The target was a DUF2461 domain-containing protein from Bacteroidota.

Target sequence: MKNTLQFLSRLKSNNNREWFEKNKKQYEISNDETKALAASLESLIREFDELEPSGTKIYRIYRDVRFSNDKTPYKITRSMSFTRAGEERRGGYYVQIQPGQSFLATGFWGPEPADLLHIRKQISQDSEQLRKVLDGKSFKSYFGELYGDQLKTAPKGFEKDDPAIDLLRYKQFILTHSFTDEEVLAPNFASLVAAGYKKAMPFLNCMTEMLITDLNGVPLIR

Starting nanobody binder (numbered sequentially, like the target): QVQLVESGGGSVQAGGSLRLSCVASGDTFRLDYMGWFRQAPGKEREGVAALFTGDGGTYYADSVKGRFTVSLDNAKNTVYLQMNSLKPEDTALYYCAAVIFDHVNPLEPEDYGYWGQGTQVTVSA

The predicted pose of the binder on its target:
């Protein structure tokens, strides 16, 4: 990832179309590294999980000009995602590369209202397995707390004194882990990222099980 | 975790100015976008202005372009919203928000993961 970090650092100080065109070859070299990372991660993730055949996305470096009136046409980050296979809404994997600010994320972004309600019903009925995963010493040391704010009040249909109220107030369920630039530059960076995703499997499996079963544990998806 | 605290709201007559502040604390080193959102009574929350913390790129709703300016003081982890030429239609509860992902719509409330408590802005005719 050396050329990627170097290119993104230079782009930060030279974010304009003229500089980008002049440095297009360095972009292409850095983009080849990004593609190689995506291919390596897809292969490594498939050792422990199933990915959708066309679910790998490498996000474009171009900013959406419809929402910007600024002179910075390019992102100073690179990111990619991998969609887990199946109709089970099993979440996904994500990595974002930025000098000094690289991280992985995995979990369930912005679930549809029906799925969020179903997850909340499952957690309210029995939160012990999910708490055991989240409160695991090694797990908590690696991921910390779930990303994002919680509702200030109980979600509609749930009581303020629910024993699981702290979990019920999340609107999405995402784990994150940061990488130093030294880690991003390491020859084994793809393996470091994939190992982080693998550490999340107890959480991802727990959440998937809740999504694909009814409140009696009977499968909803055949 | 990130905490966001807004200040600077108040009452002002049309044509007046206010400056809102949002102080970020906690794990702020990974925040990609910080933005200002508002919600008038009976309306949905809407994007007002946002910036990308890495390079200071800014985004504005059409209704505030030329009147509002968003800025960042990295040393203080503080985002400002300078509101000039205020109109009664700008009356709302103003929220600061932040997100860590780079592929979001910077003015879309649904894309943001951290929110402040809000500060009231009231513009009299």
């Amino acid at each position: 990832m050396k050329n990627t970090l170097q290119f993104l650092s230079r782009l930060k100080s030279n974010n304009n179309r003229e500089w980008f065109e002049k440095n297009k070859k360095q972009y292409e070299i850095s983009n080849d590294e990004t593609k190689a990372l995506a291919a390596s991660l897809e292969s490594l993730i498939r050792e422990f999980d199933e990915l959708e055949p066309s679910g790998t996305k490498i996000y474009r470096i171009y900013r959406d000009v419809r929402f910007s009136n600024d002179k910075t046409p390019y992102k100073i980050t690179r990111s990619m995602s991998f969609t887990r296979a199946g109709e089970e809404r099993r979440g996904g994997y994500y990595v974002q590369i930025q000098p000094g600010q690289s991280f992985l994320a995995t979990g369930f972004w912005g679930p549809e209202p029906a799925d969020l309600l179903h997850i909340r019903k499952q957690i309210s009925q029995d939160s012990e397995q999910l708490r055991k995963v989240l409160d695991g010493k090694s797990f908590k040391s690696y991921f910390g707390e779930l990303y994002g704010d919680q509702l200030k009040t109980a979600p509609k249909g749930f009581e303020k004194d629910d024993p699981a109220i702290d979990l019920l107030r999340y609107k999405q369920f995402i784990l994150t882990h940061s990488f130093t630039d030294e880690e991003v530059l390491a020859p084994n960076f793809a393996s470091l990222v994939a190992a982080g995703y693998k550490k999340a499997m107890p959480f991802l499996n727990c959440m998937t099980e809740m999504l694909i079963t009814d409140l009696n544990g009977v499968p909803l998806i055949r | 975790q990130v905490q966001l605290v807004e200040s600077g709201g108040g009452s002002v007559q049309a044509g007046g100015s206010l400056r809102l502040s949002c102080v970020a604390s906690g794990d702020t080193f990974r925040l990609d976008y910080m933005g200002w959102f508002r919600q008038a009574p009976g309306k949905e929350r809407e994007g007002v202005a946002a910036l990308f913390t890495g390079d200071g790129g800014t985004y504005y709703a059409d209704s505030v372009k030329g009147r509002f300016t968003v800025s960042l003081d990295n040393a203080k982890n503080t985002v400002y919203l300078q509101m000039n030429s205020l109109k009664p239609e700008d009356t709302a509860l103003y929220y600061c928000a932040a997100v860590i992902f780079d592929h979001v719509n910077p003015l879309e409330p649904e894309d943001y993961g951290y929110w402040g408590q809000g500060t009231q802005v009231t513009v009299s005719a």

All structures and effects on binding described here were computational predictions, not measurements.

The first step made H103V in the binder's CDR3, where His103 had packed against target Tyr59 and Tyr94 and hydrogen-bonded to the latter. The mutation tended to worsen predicted binding, and the starting design remained the parent sequence. No reliable pose emerged; in this background, the loop may have needed histidine's ring or hydrogen bond.

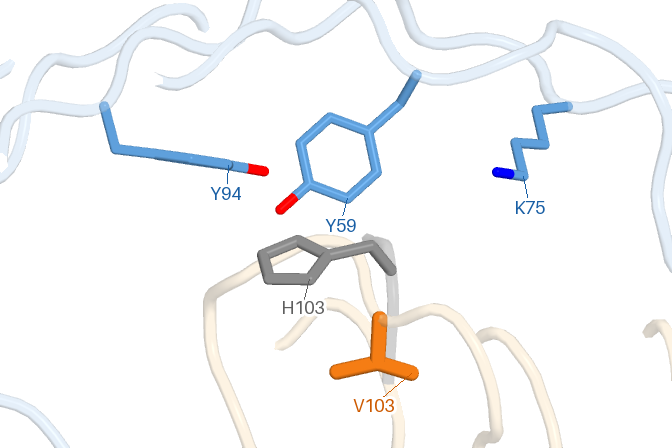
H103V near target Tyr59, Lys75 and Tyr94, with the old side chain gray, the new one orange and target residues blue. In every panel, a dashed line is a polar contact in that particular model; the text counts only contacts that most of the models share.

The second step combined I100M, F101T, N105R and Y114L in CDR3. Ile100 had contacted target Gln96, Phe103 and Tyr147; Phe101, a hydrophobic cluster including Tyr94, Trp109 and Ile174; Asn105, Phe67; and Tyr114, the stretch from Tyr147 to Asp149. Predicted affinity declined sharply from that of the parent sequence, which was retained. The pose was again uncertain. Removing two aromatic rings may have cost too much packing, but no single mutation could be blamed.

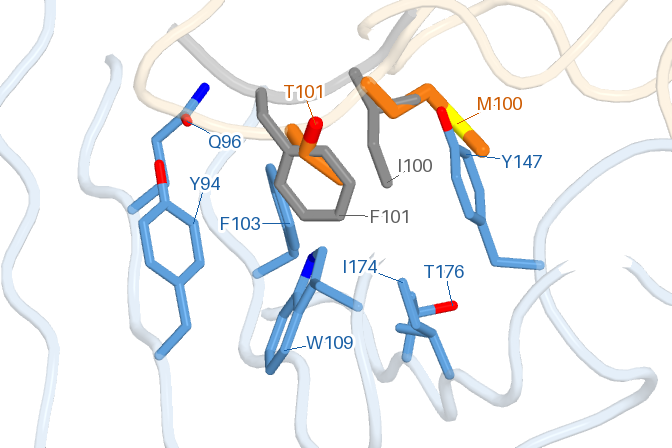
F101T and I100M laid onto the earlier pose, near target Tyr94, Phe103, Trp109 and Tyr147.

The third step joined G57A in CDR2 with H103V, V104D and E110K in CDR3. Gly57 had grazed target Thr72, His103 had engaged target Tyr59 and Tyr94, and Val104 and Glu110 had lacked steady contacts. The verdict was improved predicted binding, and all four mutations entered the parent sequence. Ala57 packed against target Arg63, Asp104 formed a salt bridge with target Lys57, Val103 made only glancing contacts, and Lys110 made no steady ones. The new charge pair and packing plausibly offset the loss of histidine, although their contributions were not separated.

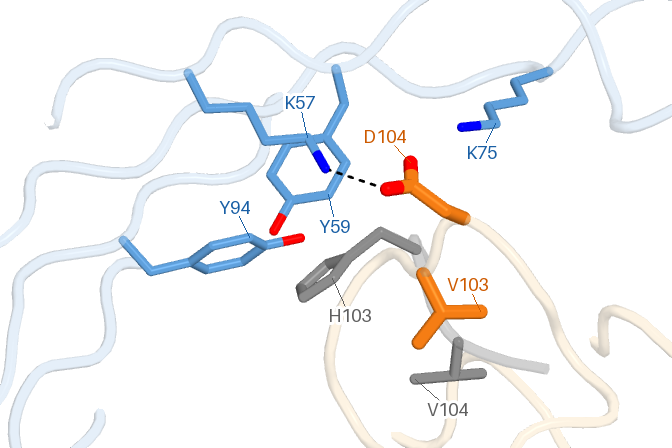
H103V and V104D near target Lys57, Tyr59, Lys75 and Tyr94.

The fourth step made F52Y in CDR2, where Phe52 had rested against target Ile76. Adding this hydroxyl group greatly worsened modelled binding, and the mutation was dropped. Tyr52 still touched Ile76 and also reached target Arg63, so the contacts did not explain the decline.

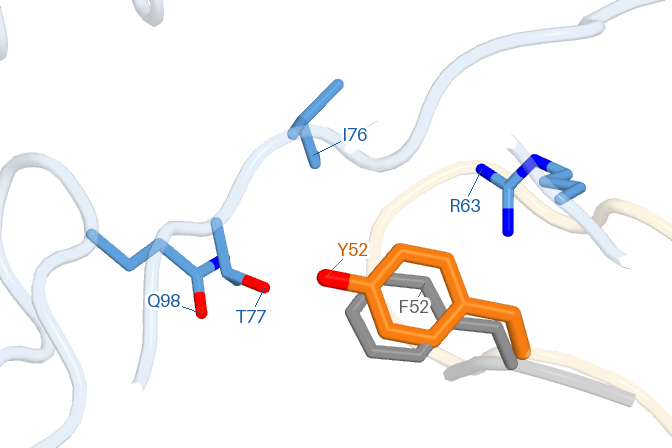
F52Y near target Arg63, Ile76 and Thr77.

The fifth step paired Y59A in CDR2 with F101R. Binder Tyr59 had hydrogen-bonded to target Arg63 and packed against Phe67 and Ser68, while Phe101 had occupied the hydrophobic cluster. Predicted affinity showed no real departure from the parent sequence, which was kept. Ala59 contacted target Arg66 and Phe67, and Arg101 still lay against target Tyr94 and Trp109. Arginine's long chain and flat tip may have partly substituted for the ring.

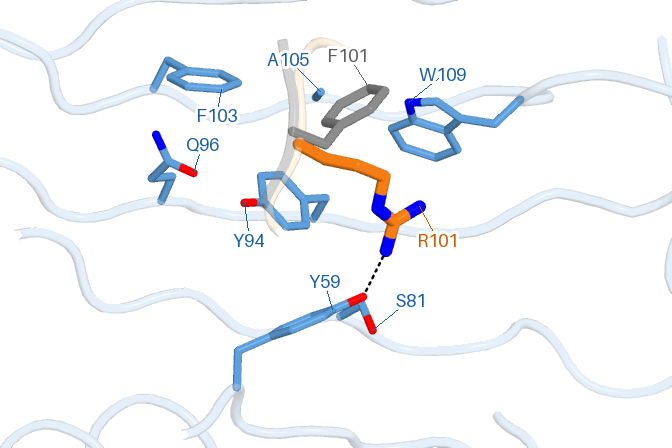
F101R near target Tyr94, Phe103, Ala105 and Trp109.

The sixth step combined D32N in CDR1 with F52Y. Asp32 had hydrogen-bonded to target Gln96, and Phe52 had touched target Ile76. The computed verdict was stronger binding, and both mutations were carried forward. Asn32 preserved the Gln96 bond, Tyr52 contacted target Arg63 and Ile76, and binder Arg30 regained packing against target Phe103. Because F52Y alone had fared badly, D32N evidently made the difference in this background, perhaps by keeping the hydrogen bond without a charge.

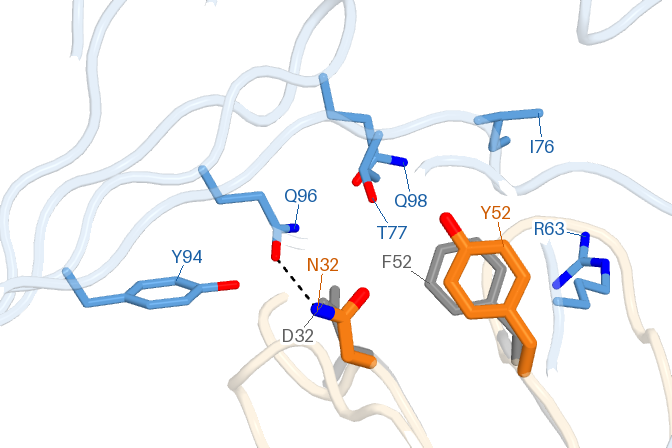
F52Y and D32N near target Arg63, Ile76 and Gln96.

The seventh step made R30E in CDR1. Arg30 had lain across target Phe103, Tyr147 and Thr176, hydrogen-bonding to Thr176 and Ser178. The charge reversal greatly weakened predicted binding and was discarded. Glu30 kept only the Ser178 bond, suggesting that a shorter, acidic side chain could not replace arginine against the aromatic rings.

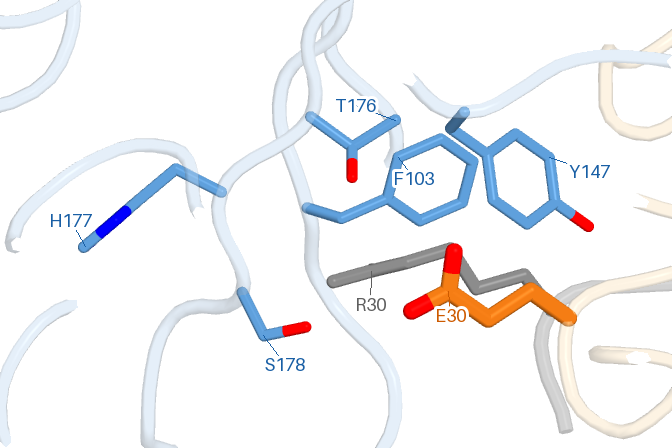
R30E near target Phe103, Tyr147, Thr176 and Ser178.

The eighth step paired N32L with Y114N. Asn32 had bonded to target Gln96, while Tyr114 had packed along target Tyr147 to Asp149 and bonded to the Tyr147 backbone. Expected affinity stayed near that of the parent sequence, and neither mutation was adopted. Leu32 only brushed the target, Asn114 bonded to the backbone of target Asp149, and binder Tyr52 gained hydrogen bonds to target Ile76 and Thr77. These gains may have balanced the losses.

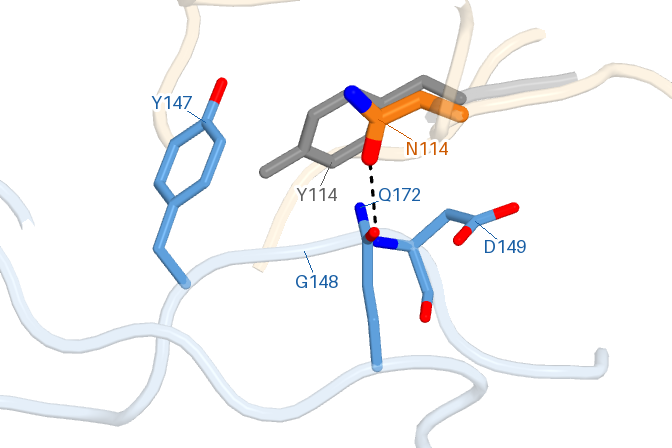
Y114N near target Tyr147, Gly148 and Asp149.

The ninth step made Y33A in CDR1, where Tyr33 had only skimmed target Lys75. The verdict was improved modelled binding, and Ala33 joined the parent sequence. It made no steady contact itself, but hydrogen bonds involving backbone atoms appeared from binder Phe29, Gly54 and Tyr59 to target Gln101, Lys12 and Asp64, respectively, while some contacts with target Arg63 and Ile76 disappeared. Removing a bulky, little-used ring probably let the loops settle differently.

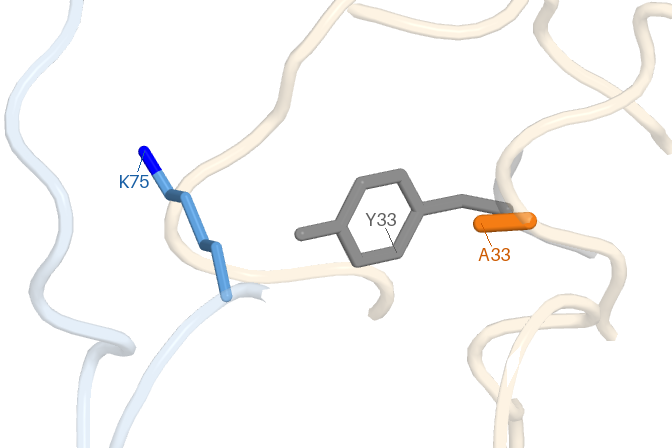
Y33A near target Lys75.

The tenth step combined G54A and G56D in CDR2 with N105D and D111N in CDR3. The Gly54 backbone had bonded to target Lys12, Asn105 had packed against target Asp64, and the other two had lacked steady contacts. Together the mutations tended to worsen predicted binding, and none was kept. Ala54 touched target Ile76 but lost the Lys12 bond, Asp56 grazed target Asp70, and neither Asp105 nor Asn111 held a contact. Lost glycine flexibility or repulsion between acidic residues could have contributed.

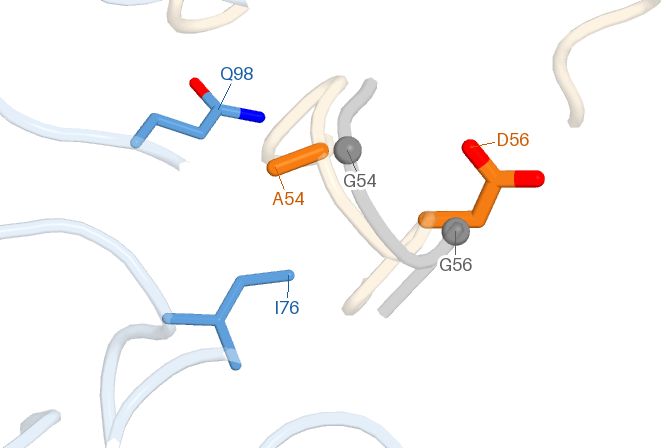
G54A and G56D near target Ile76 and Gln98.

The eleventh step made D104V. In the current parent sequence, Asp104 had formed salt bridges with target Arg60 and Lys75 and a backbone hydrogen bond with target Asp64. Computed affinity declined, so aspartate was retained. Val104 scarcely reached Asp64, and binder Val2 and Asp27 lost contact with target Tyr147. The likely cause was that valine could not pair with the two basic side chains.

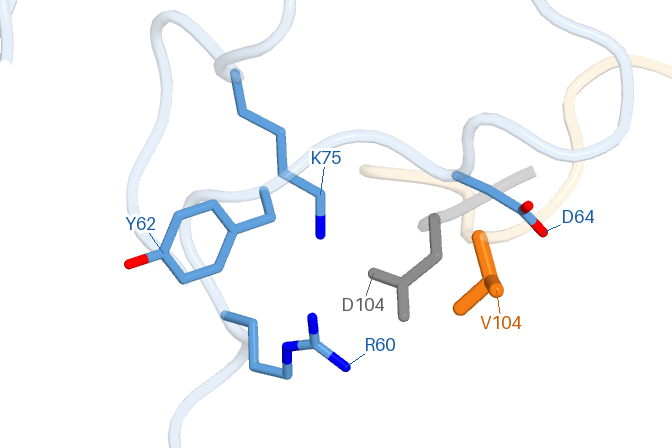
D104V near target Arg60, Asp64 and Lys75.

The twelfth step paired T28I in CDR1 with I100Y. Thr28 had lightly touched target Tyr147, and Ile100 had packed against target Phe103 and Tyr147. The verdict was greatly reduced predicted binding, leaving the parent sequence in place. Ile28 made no steady contact, whereas Tyr100 kept the packing and added backbone hydrogen bonds to target Gln96 and Tyr147. Binder Val2 and Asp27 again lost Tyr147, possibly through crowding by the larger ring, although the two mutations were not tested separately.

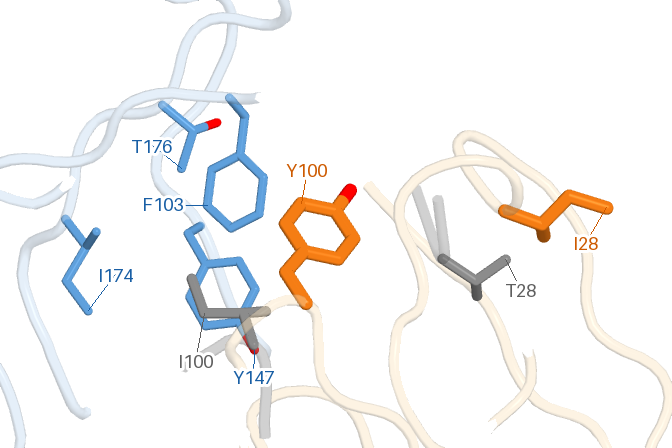
I100Y and T28I near target Phe103, Tyr147 and Ile174.

The thirteenth step made Y114D, removing the ring that had lain along target Tyr147 to Asp149. This tended to leave modelled binding alone and was not carried forward. Asp114 hydrogen-bonded to Tyr147 and the Asp149 backbone, while binder Gln1 and Val2 gained backbone bonds to target Leu146 and Gly148. These bonds may have compensated for placing a negative charge beside Asp149.

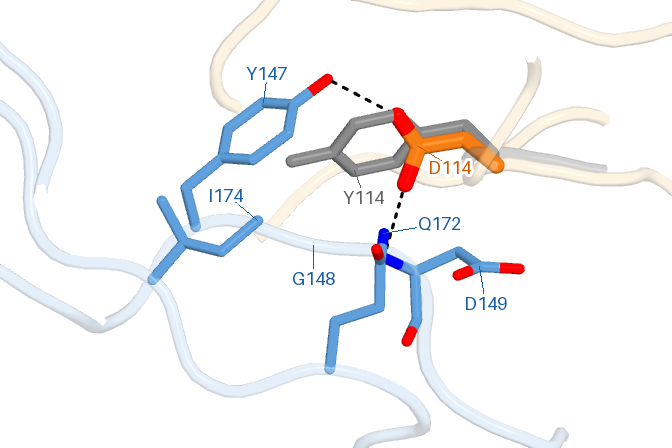
Y114D near target Tyr147, Gly148 and Asp149.

The fourteenth step combined R30A and D104A. Arg30 had contacted target Phe103, Tyr147, Thr176 and Ser178, and Asp104 had paired with target Arg60 and Lys75. Predicted affinity fell below that of the parent sequence, which was kept. Ala30 merely brushed target Gln101, and Ala104 held only the backbone bond to target Asp64. Both losses probably mattered, given the earlier single mutations at these positions.

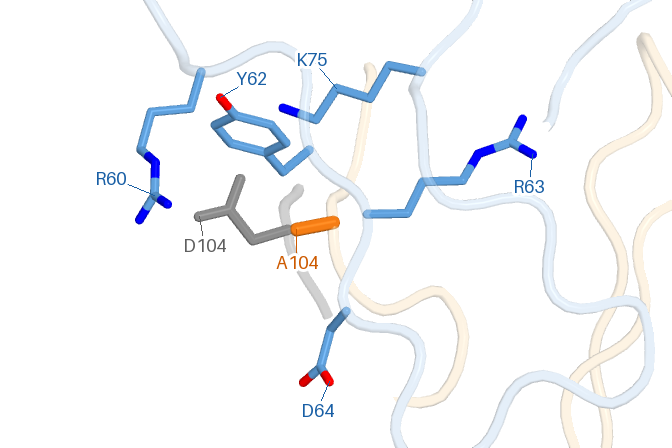
D104A near target Arg60, Asp64 and Lys75.

The fifteenth step combined F29R, Y52N, A57S and D104A. Phe29 had contacted target Gln101 and Ser178, Tyr52 had packed against target Arg63, Ala57 had grazed Arg63 and Thr72, and Asp104 had held its salt bridges. The computed verdict was reduced binding, and the set was discarded. Arg29 kept the backbone bond to Gln101 and Ser57 hydrogen-bonded to Arg63 and Thr72, but Asn52 and Ala104 made only marginal contacts. The lost salt bridges and ring packing plausibly outweighed the new bonds.

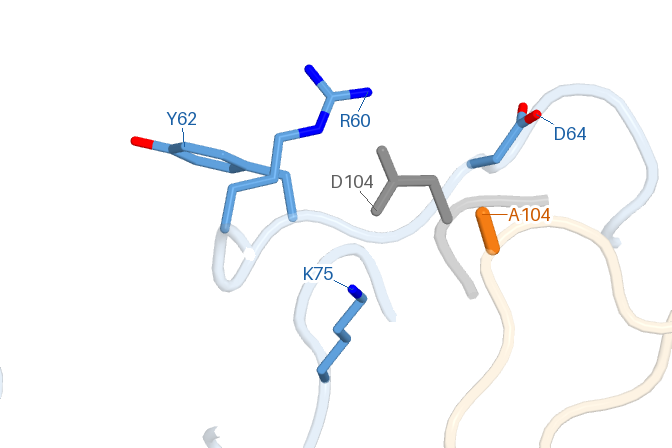
D104A near target Arg60, Tyr62, Asp64 and Lys75.

The best design was therefore the one from the ninth step, carrying D32N, Y33A, F52Y, G57A, H103V, V104D and E110K. Its interface was modelled with confidence, and its predicted binding was far better than that of the starting design.

Final sequence: QVQLVESGGGSVQAGGSLRLSCVASGDTFRLNAMGWFRQAPGKEREGVAALYTGDGATYYADSVKGRFTVSLDNAKNTVYLQMNSLKPEDTALYYCAAVIFDVDNPLEPKDYGYWGQGTQVTVSA

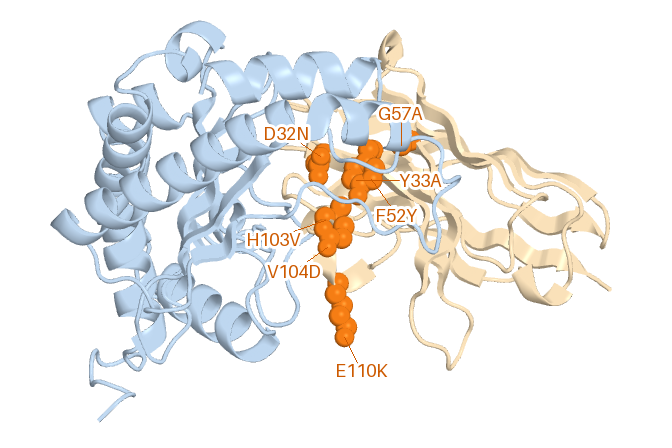
The final complex, with the target pale blue, the binder pale orange and side chains that differ from the start as orange spheres.

Overall, the predictions favored arginine at binder position 30, lying across target Phe103, Tyr147 and Thr176, and aspartate at 104, pairing with target Arg60 and Lys75. Between these sites, binder Ile100 and Phe101 covered the target's hydrophobic cluster, while binder Asp102, which was never varied, engaged target Lys75, Ser79 and Tyr94. A small residue was favored at binder position 33, and tyrosine at 52 was favored with Asn32 but not with Asp32. Binder position 114 tolerated smaller polar residues, and 101 tolerated arginine when paired with Y59A. The predictions argued against glutamate at 30 and against removing the negative charge at 104. Less certainly, because the mutations came in groups, they also disfavored a bulky ring at 100, a small polar residue at 101, and acidic residues beside target Asp64 and Asp70.